Antibody edits against a PIN domain-containing protein

The target, a PIN domain-containing protein from TACK group archaea: MKRRVYVNKRKFRVLLDTSFILPFLGFKTDEVVMKTLPKLRNYDLYYSDLSLLEALWKIVKVIKREDLGIVVEGLKLIKRDLSLLDIDERAVEVALTLYICGHKDLIDNLLYGIAVSKNTKFLTVDKTLKDFVKEQGYVDVFIHPEELE

The starting antibody Fv: VH: DVQLQESGPSLVKPSQTLSLTCSVTGDVSSIAPFSWIRKFPGNRLEYMGYVFGGRATYYNPSLKSRISITRDTSKNQYYLDLNSVTTEDTATYYCANDGLEYWGQGTLVTVSA VL: DIVLTQSPATLSVTPGNSVSLSCRASQSIRRNLHWYQQKSHESPRLLIKYASESVSGIPSRFRGRGRGTRFRLSINSVETEDFGMYFCQQDYDAPYTFGGGTKLEIK

Modelled complex:
């Protein structure tokens, strides 16, 4: 049984931020994200439980009983087709350093830290974090949806 | 191997809804988009839209509000509904998967009174 | 919408000769240009992806090049099974669009 038919020819490893997790769970987000979804198949995709939690926090504000099945099926798809990346000590060190230096979004800091620690690109529309980490001398692992092929 | 097969009526009356089914055999990745494309008389191809994952969709603005693309995970089937059709919707309709690498055979739908 | 203009509309060739098909985009699409072949009564077949990347199962006589706004598909030593329609397609920005096609026919 194949996990995915088209696993070969992946361009590189990509960690998804929360905005890219929401569509898998059946919830719309910005058009730039929605337009990007077909391109994801060309990459080796990763997710964090941090993004799942953040997505669920957004979802509970609008969820209805009829949506429950869609969310559960979306989670199954994520677990089948994406690979989990865990927080490690390097990610925590990076994240807390960024927090102390002034970037107060701990979840985004942790996602960035995971991407650095695990040698993946970080797919996000958030340019503020990208600029901040460059000021702090950290590596640029960011990729914007418009850069995907 | 992935195989796609379109099915549905070959004749639809103006103002009605055109409804097509794409049946899929073989293993298909859920992160590959599932698309509908049509080819008009005169060899013009139009990308209609896709469904991704459970229900994330994108529709060509030219078809705005008239189009719906859905899936049934239990049947491994994908659906196209196009409302309020006119003779200008006469075309061969294709379903396609994985960045338009895999296409069905296509089905001709004629819209006429 | 990004317009793809293919030329020529029809290309007549004797088998064994080589040809080149043109696709021009109304704006830069980087390398997000893909080539398809469609023979009579068949569905489209992907020949070249991302301007120049080979596709498994496609003869090496099909080669693509270009980036930005100008793209070409070359067929070296055309064979009788190559006659049919050829389309370019972009996925740089939605809605995705196709060129008008080039008909390759026997001379």

The site is largely helical, with hydrophobic residues such as F24, L37, I70 and L77 among charged ones such as K35, R41, D67 and E149. Target residues carry no prefix, while H: and L: mark the binder's heavy and light chains, each numbered sequentially. Every structure and outcome here is computed, not measured. Each variant is compared with the baseline, the best design so far.

What is the expected outcome of L:Y96K? Probably diminished binding. The CDR-L3 tyrosine only grazes K35 and P38, and lysine makes no lasting contact. Losing the ring or adding positive charge near K35 may be the cost.

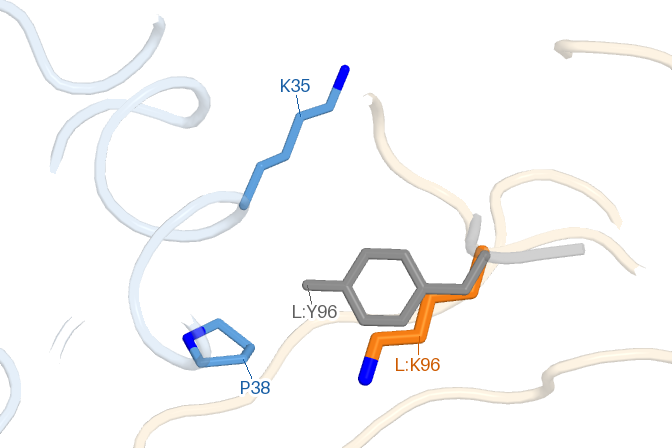
L:Y96K near K35 and P38, with the old side chain gray, the new one orange and target residues blue. In every panel, a dashed line is a polar contact in that particular model; the text goes by what most predictions agree on, which may be fewer bonds.

With H:F52Y, would the binder hold the target more firmly? No, far less firmly, the prediction says. Both rings rest against F24 and L37, so the contacts alone do not explain it. The added hydroxyl plausibly fits poorly in this hydrophobic spot.

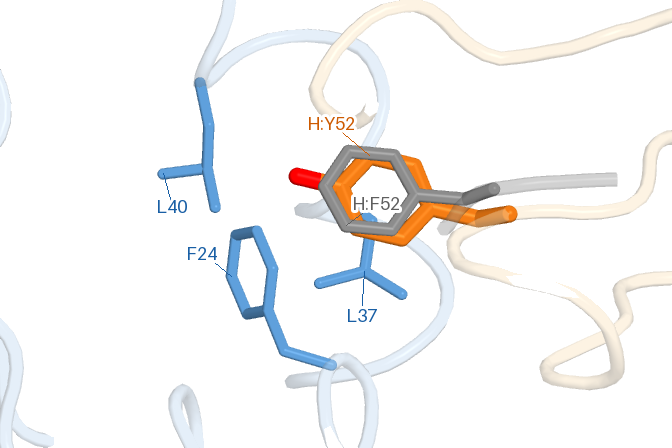
H:F52Y with F24, L37 and L40.

Should I prioritize L:D93F? No, predicted binding falls sharply. Aspartate lightly touches K35, whereas phenylalanine lies against K35, T36 and E146, and L:R30 loses its hydrogen bonds to the target. The new packing may be a poor exchange for a negative charge near K35.

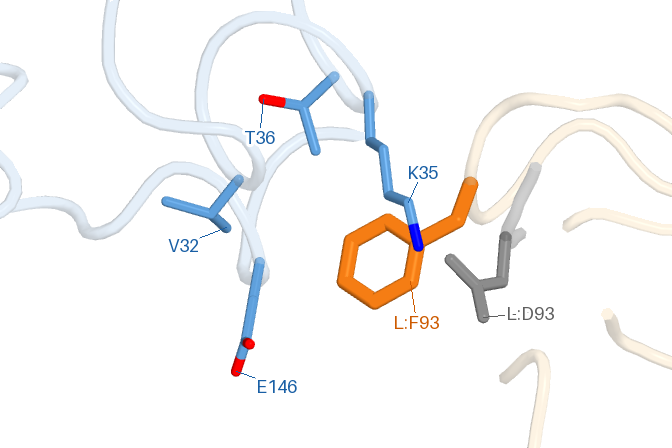
L:D93F with K35, T36 and E146.

Should H:I31V with H:R55A be avoided? Yes, modelled binding drops. Valine keeps isoleucine's contacts with F24, R41 and L45. Alanine gives up arginine's salt bridge to D67, its hydrogen bond to the G26 backbone and most of its packing. That makes H:R55A the likelier cause, though it is not tested alone.

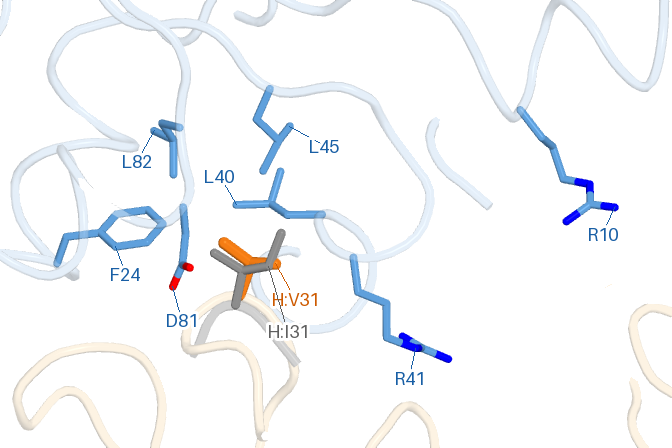
H:I31V with F24, R41 and L45.

Any binding penalty from L:R30K? None is predicted, and no bonus either. Arginine hydrogen-bonds to the backbones of E146 and L148 but sits near the like-charged K39. Lysine merely brushes E146, so lost bonds and eased repulsion may cancel.

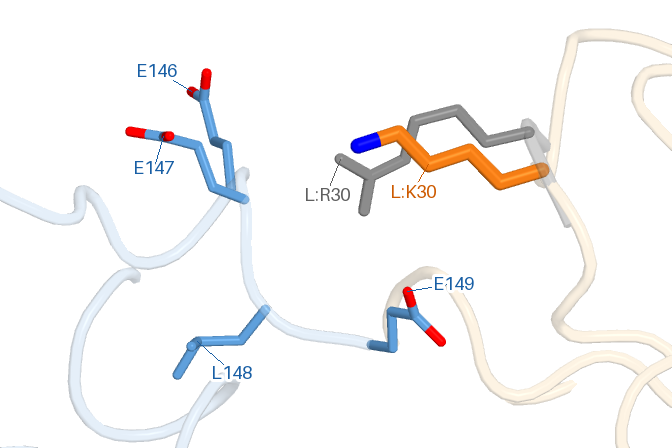
L:R30K beside target residues E146 to E149.

Does L:N32H with L:S54E hurt binding? Yes, in the model it does. Histidine meets E149 as asparagine does, and L:54 stays off the target. However, L:Y50 and L:R30 lose hydrogen bonds to the backbones of E149 and L148, suggesting a disturbed grip on the target's C-terminus. Either edit could be responsible.

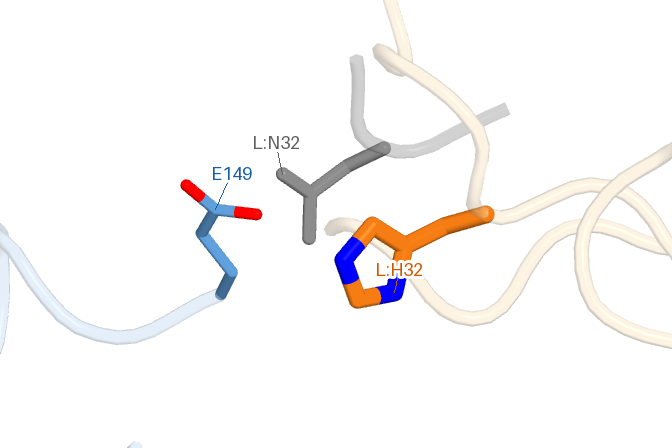
L:N32H beside E149.

What is the expected outcome of H:G54V? Probably improved binding. Glycine makes no steady contact, while valine extends CDR-H2 onto I70 and E73. A small branched side chain likely helps by covering nonpolar helix surface. This variant becomes the baseline.

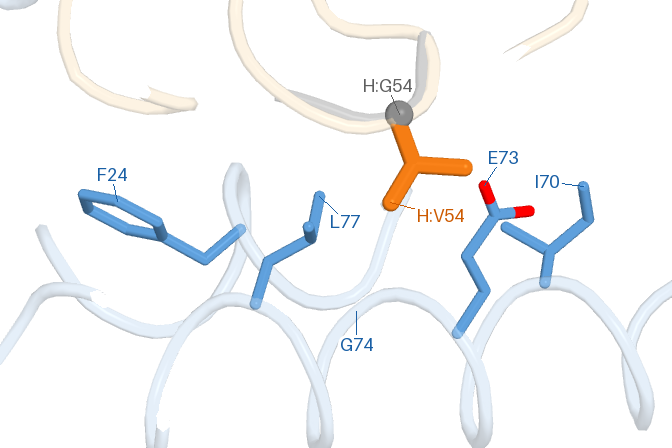
H:G54V with I70, E73 and L77.

Would H:I31T give a firmer hold? No, the computed hold is about the same. Threonine still packs against F24 and L45, and trades packing on R41 for a backbone-to-backbone hydrogen bond. H:A32 picks up R41, perhaps compensating, while L:A94 loses its packing on K35. The baseline keeps isoleucine.

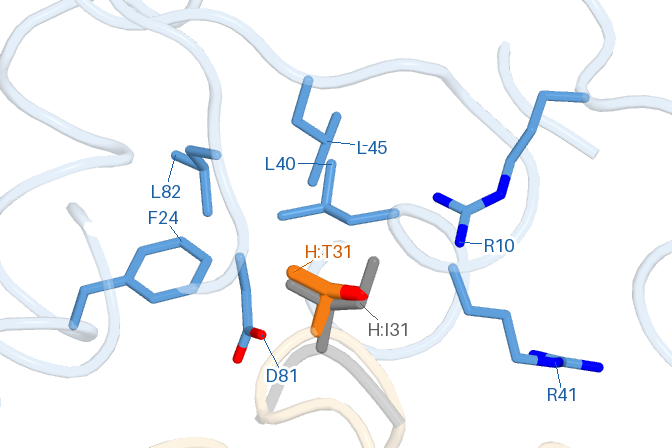
H:I31T with F24, R41 and L45.

Should I prioritize L:S56A? There is no particular reason to, as predicted binding is unchanged. Neither residue engages the target from this part of CDR-L2, so the hydroxyl seems dispensable.

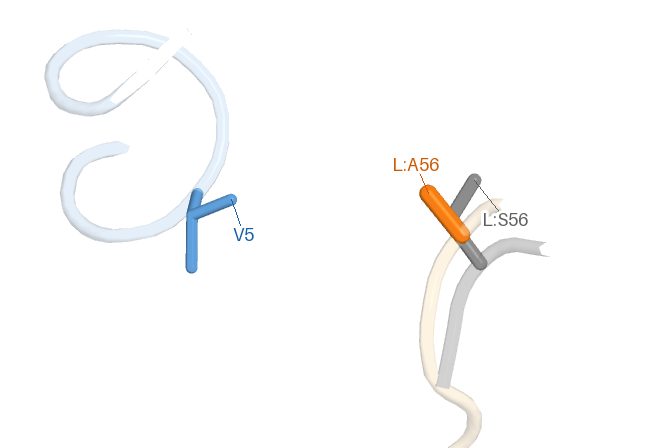
L:S56A with target residue V5.

Should L:V55N be avoided? Not necessarily, since it is modelled as neutral. This neighboring position also lacks steady target contact, whether nonpolar or polar.

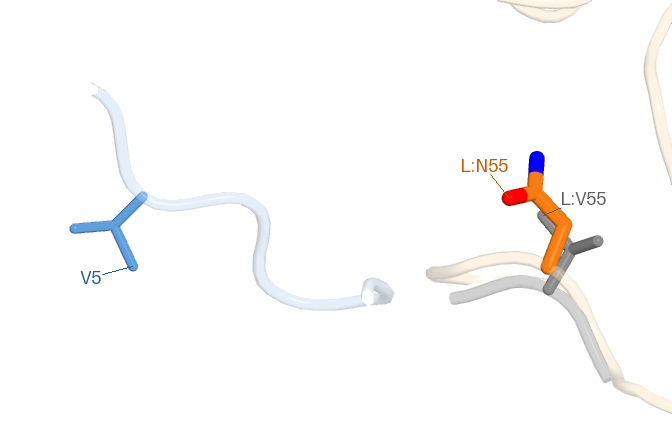
L:V55N with target residue V5.

Any penalty from H:S30N with H:Y102F? None is computed, and no gain. Asparagine stays against L77 but loses serine's hydrogen bonds to D81, and phenylalanine loses tyrosine's contact with R3. H:I31 shifts from L45 to D81, and L:Y50 loses its bond to E149. The contacts do not show why these losses are tolerated.

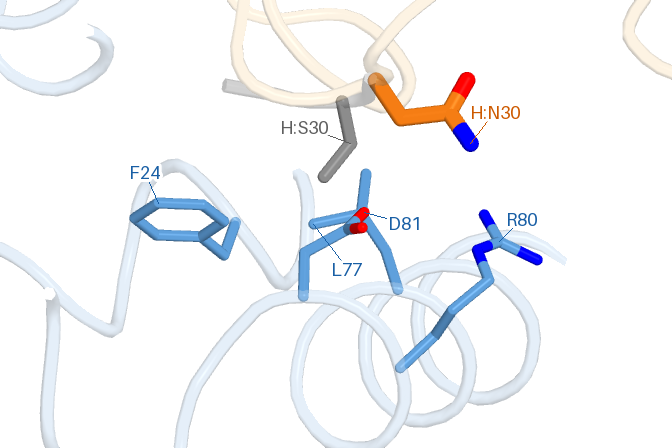
H:S30N with L77, R80 and D81.

Does H:S30A with L:N32Y hurt binding? Yes, it is predicted to. Alanine keeps the L77 packing and backbone bond to D81, losing only the hydroxyl's bond. Tyrosine presses more closely on E149 than asparagine does, and L:Y50 loses its bond there. Both variants that enlarge L:32 fare worse, hinting at crowding, but each carries a second edit.

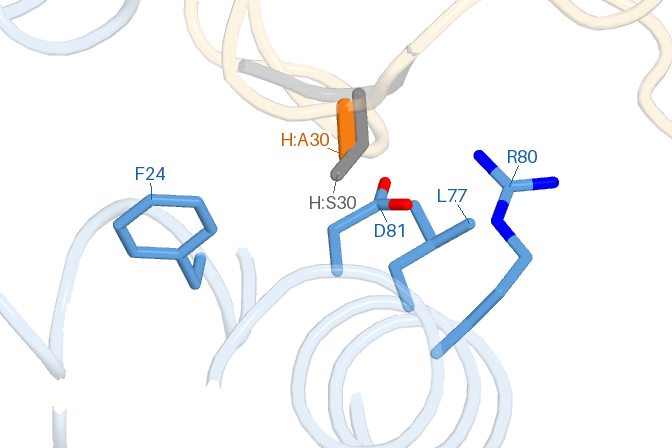
H:S30A with L77, R80 and D81.

What is the expected outcome of H:Y50G with L:S54D? Probably diminished binding. Glycine removes the ring that covers P38 and the hydroxyl that bonds to the M34 backbone. H:F52 also leaves F24 and L:A94 no longer packs on K35, although H:I31 gains contacts. L:54 remains off the target, so the missing tyrosine is the likelier cause.

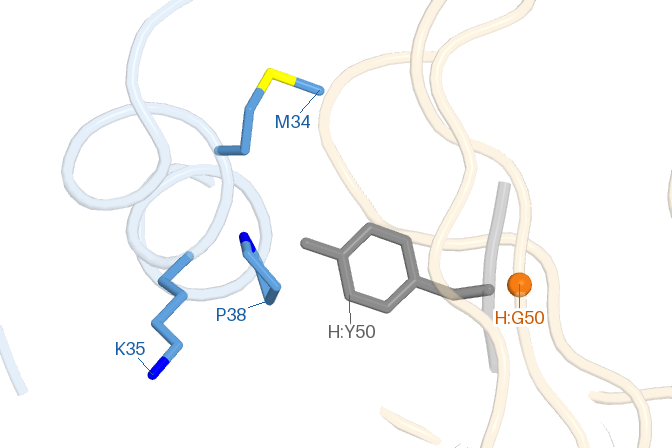
H:Y50G with M34, K35 and P38.

Would H:G53A with L:A94M give a firmer hold? Yes, by prediction. Glycine only skims L77, whereas alanine's methyl group reaches F24. Methionine keeps the packing on K35, though not the backbone hydrogen bond. H:A56 also settles against P23, and L:D91 bonds through its backbone to K39. Added nonpolar contact may explain the gain, but neither edit can be credited alone. Both join H:G54V in the baseline.

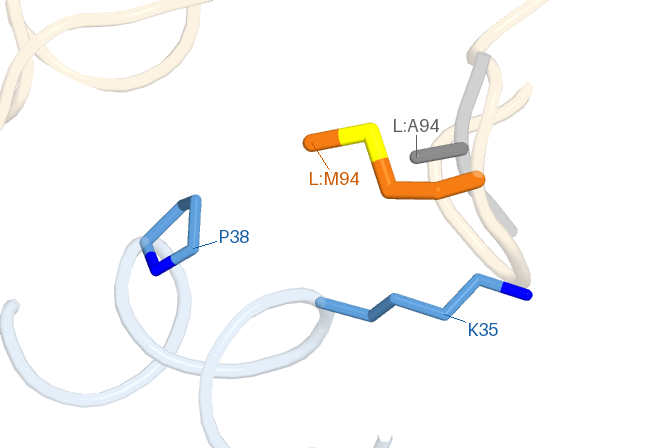
L:A94M with K35 and P38.

Should I prioritize H:Y50K? No, predicted binding falls steeply, and the model cannot place the binder with confidence. Tyrosine's contacts with M34 and P38 presumably matter, and a flexible cation near K35 looks a poor substitute.

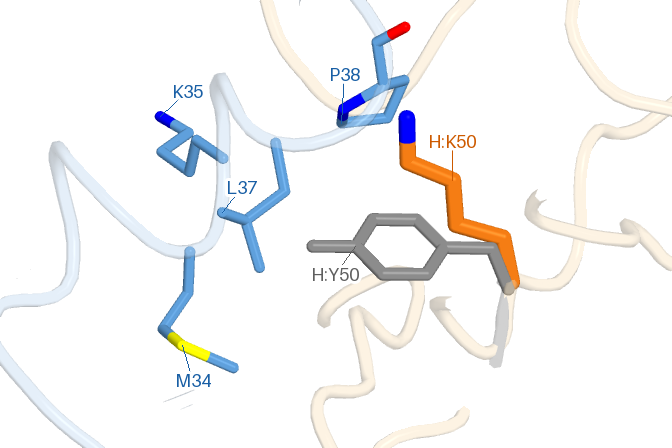
H:Y50K laid onto the baseline's pose, with M34, K35, L37 and P38.

Should H:Y50M with L:M94D be avoided? Yes, computed binding drops. Methionine at H:50 still covers P38 but cannot supply the hydrogen bond to M34. Aspartate gains a salt bridge to K35, yet H:Y58, H:A56 and L:D91 lose contacts with K35, P23 and K39. The edits are not separated, but every variant lacking H:Y50 does worse.

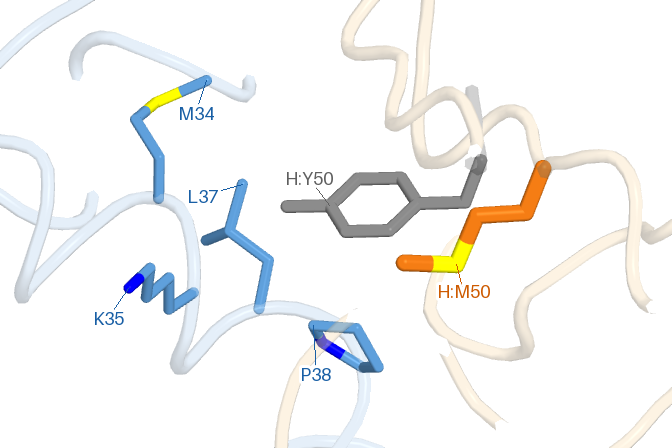
H:Y50M with M34, L37 and P38.

Any penalty from H:S29R with L:R30G? None is expected, and no bonus. At H:29, serine grazes R80 and D81, and arginine grazes R41 and D81. Glycine at L:30 removes both the hydrogen bond to L148 and the positive charge near K39. As with L:R30K, the light-chain arginine appears to contribute little overall.

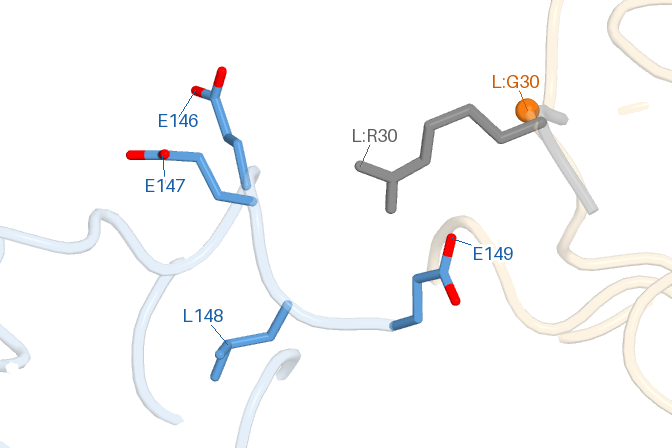
L:R30G beside target residues E146 to E149.

The best design carries H:G53A, H:G54V and L:A94M, and is predicted to bind far better than the start, with a confidently modelled interface.

Its sequence: VH: DVQLQESGPSLVKPSQTLSLTCSVTGDVSSIAPFSWIRKFPGNRLEYMGYVFAVRATYYNPSLKSRISITRDTSKNQYYLDLNSVTTEDTATYYCANDGLEYWGQGTLVTVSA VL: DIVLTQSPATLSVTPGNSVSLSCRASQSIRRNLHWYQQKSHESPRLLIKYASESVSGIPSRFRGRGRGTRFRLSINSVETEDFGMYFCQQDYDMPYTFGGGTKLEIK

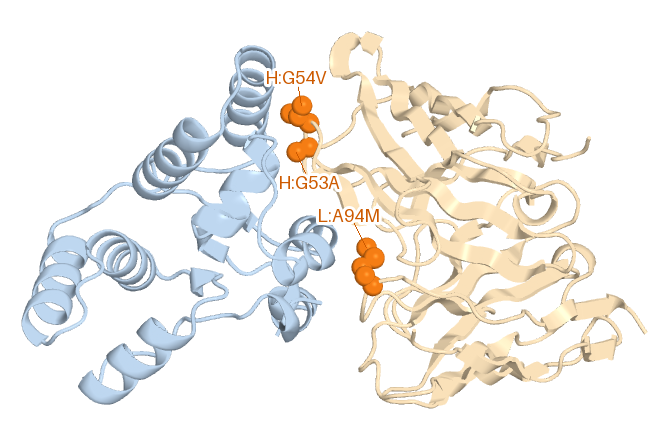
The final complex, with the target pale blue, the binder pale orange and side chains that differ from the start as orange spheres.

The predictions favor an interface built around CDR-H2. They support tyrosine at H:50 to cover P38 and bond to M34, phenylalanine at H:52 against F24 and L37, and valine at H:54 against I70 and E73. Arginine at H:55 is probably worth keeping for D67 and G26. Alanine at H:53 and methionine at L:94 are favored as a pair, packing on F24 and K35.

Around this core, the final model pairs acidic side chains with the target's basic ones: L:D93 with K35, and H:D98 and L:D91 with R41. L:N32 and L:Y50 hydrogen-bond to the backbone of E149. There is some latitude at H:29, H:31, L:30, L:55 and L:56. The predictions argue against replacing H:Y50, adding a hydroxyl at H:52, or placing phenylalanine at L:93 or lysine at L:96, and more tentatively against larger rings at L:32.